Substitutions in a Minibinder Against a Paenibacillus Transcriptional Regulator

The target is a transcriptional regulator from Paenibacillus.

Target sequence: MNSEFTIAVHCLVFLSMKDECMANSEDLSHSVGTHPARVRKVLSVLRKNGYLTTKEGAHGGYLLSRPSEEIKLGELYRLVAGGSLGPNWCSGESGSNCIVSSNMQDVMGSIYDGGEEALTSYFDSISIEDVKHRIGNGEACSSSKNELSSNG

Starting binder sequence: SLFEEYANKINSRREMSKNGRITNQIFMLNFIDIVFEYFAVLKKQYKNDKKALKDIKEKEKEAEKIFDKHDEKDEEYSDEVVDEIINILFKVLQ

Here is the predicted structure of the unmutated complex.
């Protein structure tokens, strides 16, 4: 499982917990706990695909564009990680005279595609709102969700 | 070498995008992850070598700018663009 999927989910959950559903990239990067450039790349993909929009200006940031209950983990997985299940290297050589060796990459590719479909189907049953509930059963980081991110 | 290890990871993911198993967009996400993981390992390895650490951080900033430049364009990643970015970044990584 690659980190881009987790970063995407993290960013969307974080935004869904903010008043007005807005945060800047610095706040998101601090929350995720990795290099800001990695977070910005994921945010760019999410923006280009309609999960986020941006607000310009000194107090600009990213705004959640879709309700968190409508965003399924399966669609995020397809977007940032689709085709990633299974090893980078597969046994076999396509030009081999051995029938196992020459077919293994195609056969295992098909098997991994089926496995990924099953995984993604399961992820389609989980929304960003569901992840938010698992993290905090009504407990906020502060007494007012509105003010937390603006204080930094 | 550490560079060879990480270059192999990048090339392996690039082959997956060339054969259509992952999109070029997903490859670019994998690419930046692998690059910044490489720099994180380098910085840890050379934490007590002030001169080497400075050079590593300068290269990391250069890599960051290259990735950010292509994000500012509202363009999909063509094979030609992806391969150009790989070539430029491999020179930065050495």
């Amino acid at each position: 499982m690659n980190s881009e999927f987790t970063i995407a989910v993290h960013c969307l959950v974080f935004l869904s917990m903010k008043d007005e559903c807005m945060a800047n990239s610095e706040d998101l990067s601090h929350s995720v706990g990795t290099h800001p450039a990695r977070v910005r790349k994921v945010l760019s993909v999410l923006r280009k695909n309609g999960y986020l929009t941006t607000k310009e200006g000194a107090h600009g940031g990213y705004l959640l564009s879709r309700p968190s209950e409508e965003i399924k983990l399966g669609e995020l997985y397809r977007l940032v990680a689709g085709g990633s299940l299974g090893p980078n290297w597969c046994s076999g050589e396509s030009g081999s005279n051995c029938i196992v060796s020459s077919n293994m990459q195609d056969v295992m590719g098909s098997i991994y595609d089926g496995g990924e479909e099953a995984l993604t189907s399961y992820f389609d049953s989980i929304s960003i709102e569901d992840v938010k509930h698992r993290i905090g059963n009504g407990e906020a980081c502060s007494s007012s969700k509105n003010e937390l991110s603006s204080n930094g | 070498s550490l560079f060879e290890e990480y270059a192999n990871k990048i090339n392996s993911r690039r082959e997956m995008s060339k054969n259509g198993r992952i999109t070029n967009q997903i490859f670019m996400l994998n690419f930046i992850d692998i690059v910044f993981e490489y720099f994180a390992v380098l910085k840890k390895q050379y934490k007590n070598d002030k001169k080497a650490l400075k050079d590593i951080k300068e290269k990391e900033k250069e890599a960051e700018k290259i990735f950010d430049k292509h994000d500012e364009k509202d363009e999909e990643y063509s094979d030609e663009v992806v391969d150009e970015i790989i070539n430029i970044l491999f020179k930065v990584l050495q």

All structures and binding outcomes described here are computed predictions, not measurements.

Q: In round 1, what does I26->W in the binder's second helix do?

A: It is predicted to destabilize the complex severely. I26 rests against target L79, V80, A81 and G82, where a helix runs into a loop. With tryptophan the binder cannot be placed reliably, which suggests that the large ring does not fit.

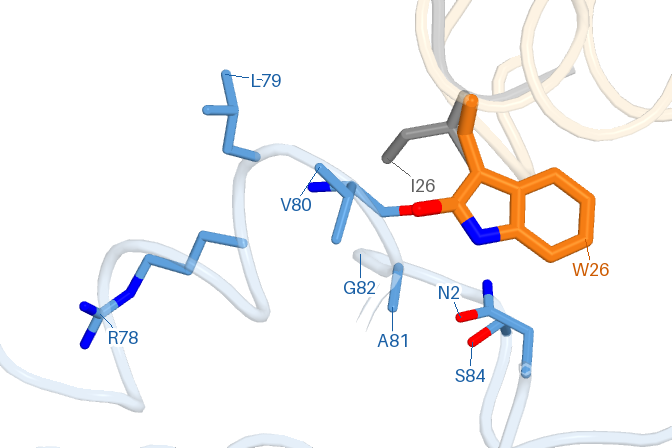
I26->W, with the old side chain in gray, the new one in orange, and target residues including L79, V80, A81 and G82 in blue. Here and below, any dashes link polar atoms that lie close in one sampled model; a bond that most other predictions lack is treated as absent in the text.

Q: What about the neighboring substitution, Q25->L?

A: Predicted stability is essentially unchanged, so the parent sequence (the best design so far) stays. Both side chains lie against target V45, and making this contact more hydrophobic brings no evident benefit.

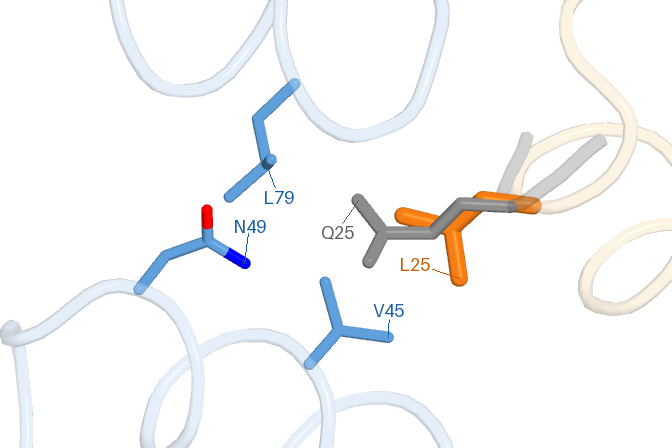
Q25->L beside target V45, N49 and L79.

Q: How does E60->R, in the binder's third helix, fare?

A: A large destabilization is predicted, and the substitution is dropped. E60 only grazes target H35, and arginine finds no steady partner. Nearby, binder E64 gains a hydrogen bond to H35 but loses its contact with target A37 and its salt bridge to target R40. Reversing a charge near this basic patch may disturb the neighboring pairing.

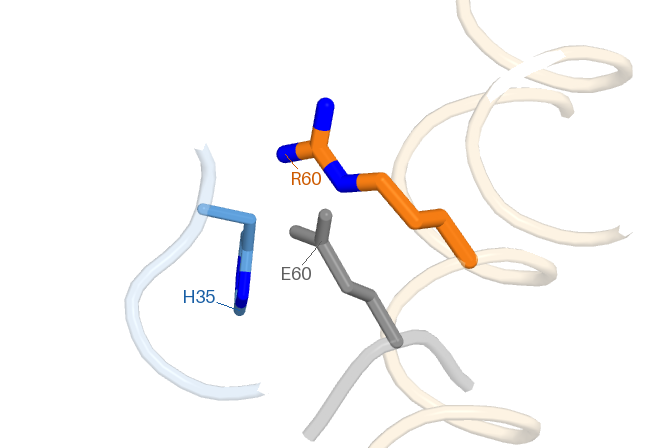
E60->R beside target H35.

Q: What follows from F36->N in the binder's second helix?

A: It is predicted to destabilize the complex, so F36 stays. The ring covers target H35, A37 and R38, whereas asparagine only brushes the latter two. A small polar group probably cannot replace that broad surface.

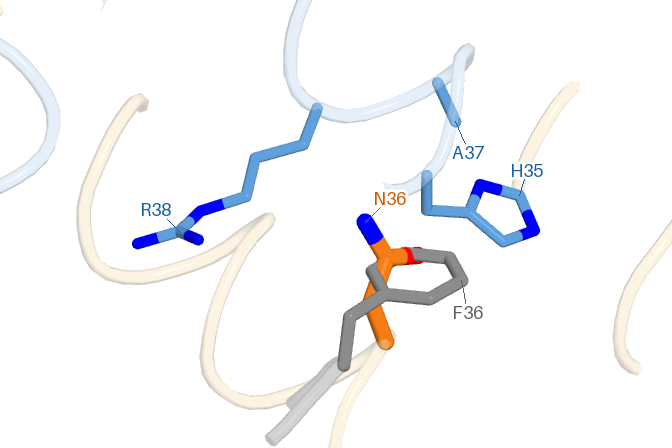
F36->N with target H35, A37 and R38.

Q: Round 5 makes D68->V in the binder's third helix. What happens?

A: The complex is predicted to be destabilized, and the parent sequence stands. D68 forms a salt bridge with target R40, which uncharged valine hardly reaches. Binder D74 also loses its bridge to target R47, so weaker charge pairing is a likely cause.

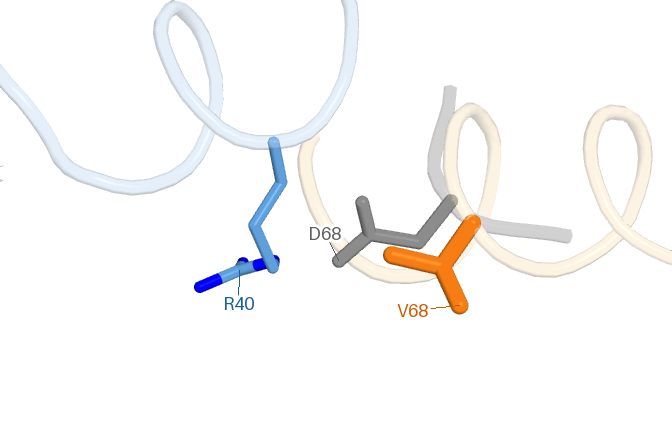
D68->V beside target R40.

Q: What is the effect of L29->N in the binder's second helix?

A: It is predicted to destabilize the complex greatly and is not kept. L29 nestles among target E4, K41, V42, V45 and V80, while asparagine retains only the contact with E4. The valines form a nonpolar patch that presumably suits leucine much better than an amide.

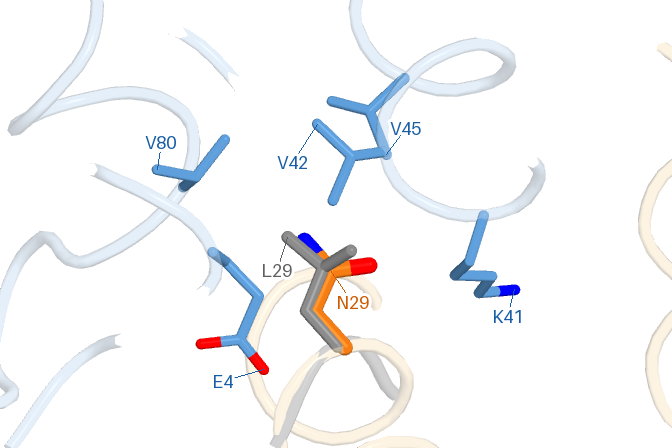
L29->N with target E4, K41, V42, V45 and V80.

Q: What does N30->H/Y77->Q do, changing the binder's second helix and a later loop together?

A: The pair is predicted to leave stability about the same, and neither substitution is carried forward. N30 has a backbone hydrogen bond with target E4, and Y77 a hydrogen bond with target K41, whereas their replacements make only glancing contacts. New hydrogen bonds from binder Q25 to target N49 and from binder H70 to K41 may compensate.

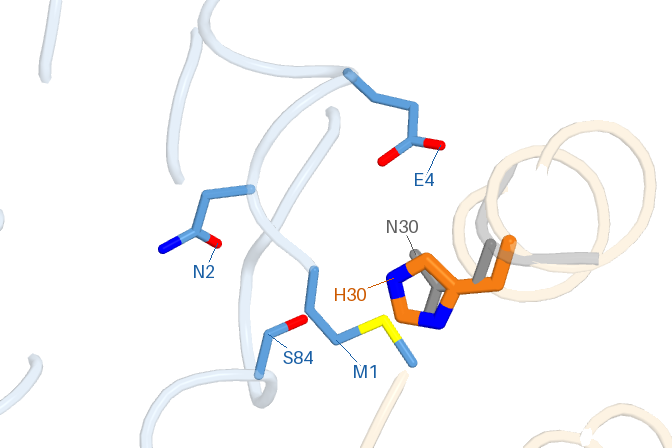
N30->H with target M1, N2, E4 and S84.

Q: How does R13->G/L29->Q, in the binder's first and second helices, turn out?

A: Severe destabilization is predicted, and the pair is discarded. In the parent sequence, R13 lightly touches target S84 and N88 while L29 covers the valine patch. The variant has no reliable docked arrangement. A polar residue at 29 is a plausible cause given round 6, but glycine could also loosen the first helix, and the effects cannot be separated.

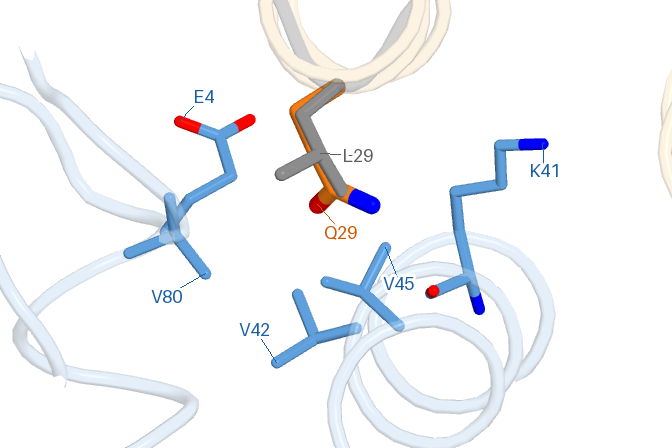
L29->Q with target E4, K41, V42, V45 and V80.

Q: And L29->D on its own?

A: This is predicted to destabilize the complex heavily, so leucine remains. Its close fit gives way to a binder with no dependable placement. Aspartate would bring a charge against the target's valines and near target E4, which probably outweighs any attraction to target K41.

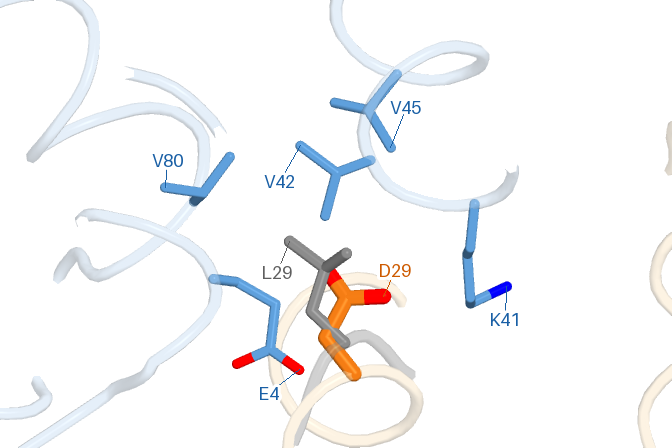
L29->D with target E4, K41, V42, V45 and V80.

Q: Round 10 makes R21->K in a binder loop. What results?

A: Little changes in predicted stability, and the parent sequence is retained. Arginine hydrogen bonds to the backbone of target G83, G86 and P87. Lysine gives up those bonds but stays against G83 and forms a salt bridge with target D113, apparently an even trade.

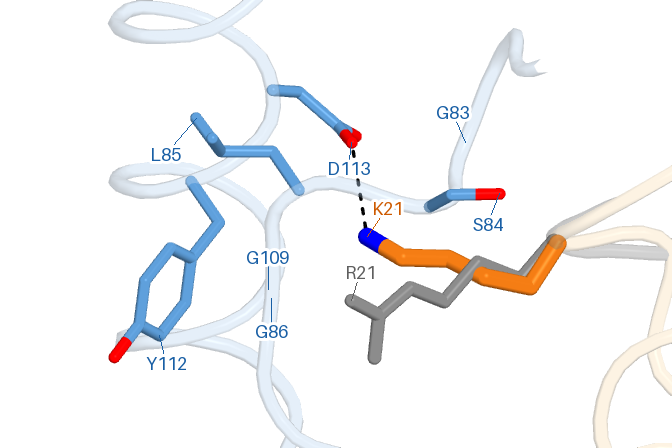
R21->K with target residues including G83, G86 and D113.

Q: What does D71->N do in the binder's third helix?

A: It is predicted to stabilize the complex, and this variant becomes the parent sequence. D71 lies against target K41 and S44 and forms a salt bridge with K41. Asparagine keeps both contacts, replaces the bridge with a hydrogen bond, and adds backbone hydrogen bonds with target S44 and R47. The wider network may more than repay the lost charge.

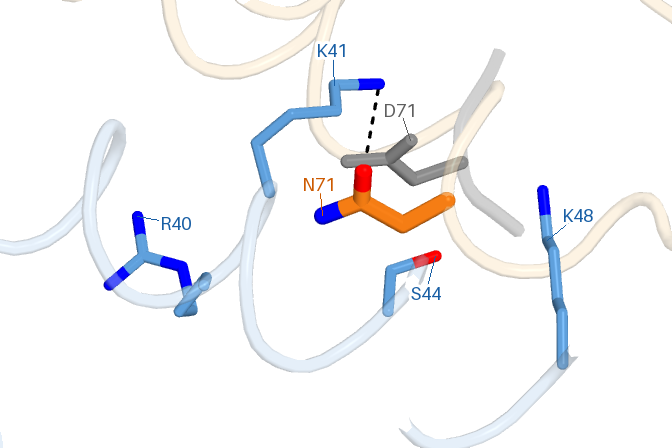
D71->N with target R40, K41, S44 and K48.

Q: With N71 in place, what comes of D33->Q in the binder's second helix?

A: Stabilization is predicted, and Q33 joins the parent sequence. D33 forms a salt bridge with target R38 but also sits near the negative charge of target E4. Glutamine lies against both and hydrogen bonds to target S3, so relief of repulsion is a reasonable explanation. Elsewhere, binder Q25 gains a hydrogen bond to target N49, while N71 loses touch with target S44.

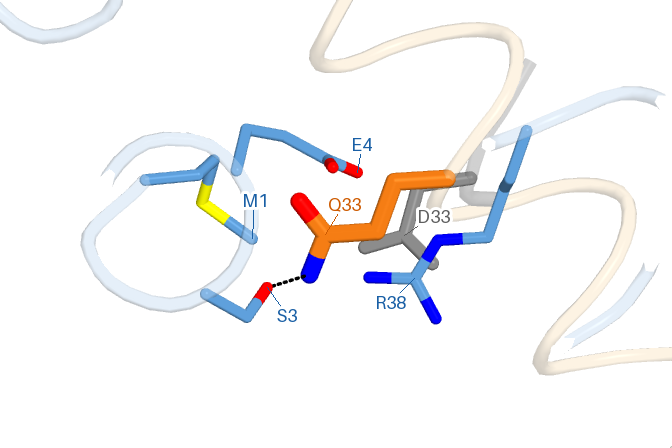
D33->Q with target M1, S3, E4 and R38.

Q: How does the binder respond to R21->E/L29->F?

A: The pair is predicted to destabilize the complex and is set aside. Glutamate loses arginine's hydrogen bonds to the target loop and only skims target N88. Phenylalanine meets the same target residues as leucine, but binder I22 loses target G83, and binder Q25 loses target V45 and N49. The lost loop bonds, the bulkier ring or both could be responsible.

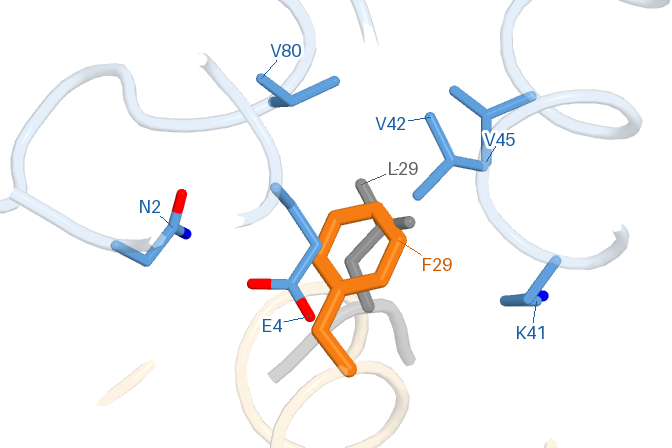
L29->F with target residues including K41, V42, V45 and V80.

Q: What happens with R13->W/Y77->E in the binder?

A: The predicted effect is neutral, so the parent sequence stays. Tryptophan settles against target S84, which arginine only grazes, while glutamate gives up tyrosine's faint contact with target K41. Both positions appear peripheral, although opposing effects could be canceling.

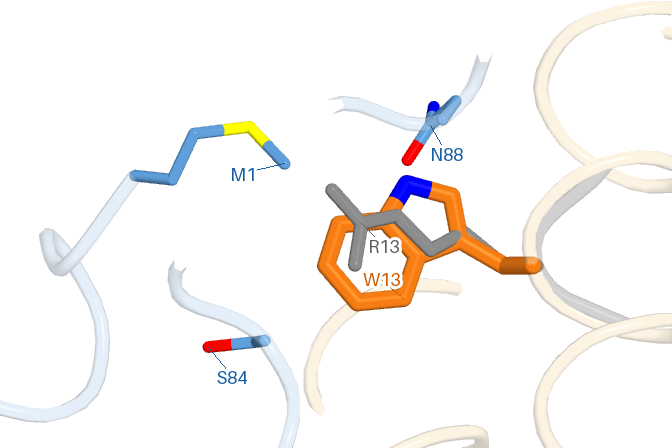
R13->W with target M1, S84 and N88.

Q: What is the outcome of Q25->E/M28->E, both in the binder's second helix?

A: Together they are predicted to stabilize the complex, and both are kept. E25 gives up glutamine's contact with target V45, preserves the hydrogen bond to target N49 and adds a salt bridge to target K48. M28 simply leans on target K41, whereas E28 forms a salt bridge with it. Binder R13 also gains a hydrogen bond to target N88. The acids plausibly complement this basic target helix, though neither can be credited alone.

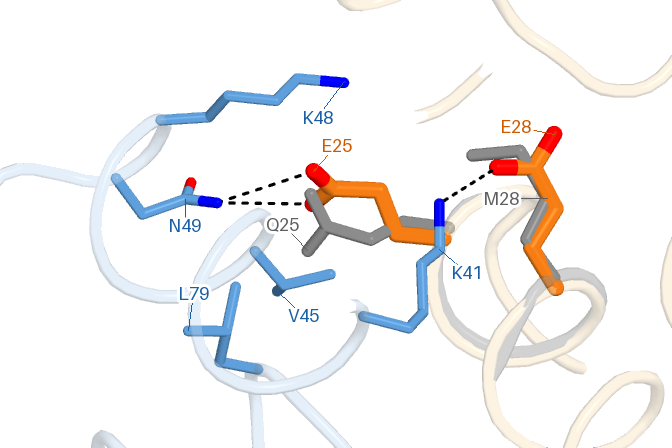
Q25->E/M28->E with target K41, V45, K48, N49 and L79.

The best design in the series carries Q25->E/M28->E/D33->Q/D71->N and is predicted to form a far more stable complex than the starting binder.

Final binder sequence: SLFEEYANKINSRREMSKNGRITNEIFELNFIQIVFEYFAVLKKQYKNDKKALKDIKEKEKEAEKIFDKHNEKDEEYSDEVVDEIINILFKVLQ

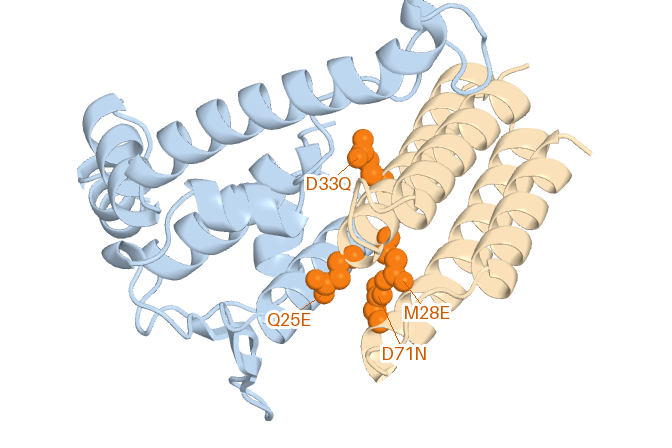
The whole final complex, with the target in pale blue, the binder in pale orange, and side chains that differ from the start as orange spheres.

Against this target, the predictions favor a nonpolar center on the binder's second helix: I26 against target residues 79 to 82, L29 on target V42, V45 and V80, and F36 across target H35, A37 and R38. Around it they favor acids facing the target's basic side chains, with binder E25 paired to K48, E28 to K41, E64 and D68 to R40, and D74 to R47.

A salt bridge is not always the preferred option. A neutral amide is favored over aspartate at binder position 33, close to target E4, and at position 71, although N71 is not among the final model's main contacts. The predictions argue against tryptophan at binder position 26, polar or charged residues at 29, a small polar residue at 36, arginine at 60, and exchanging the acid at 68 for valine.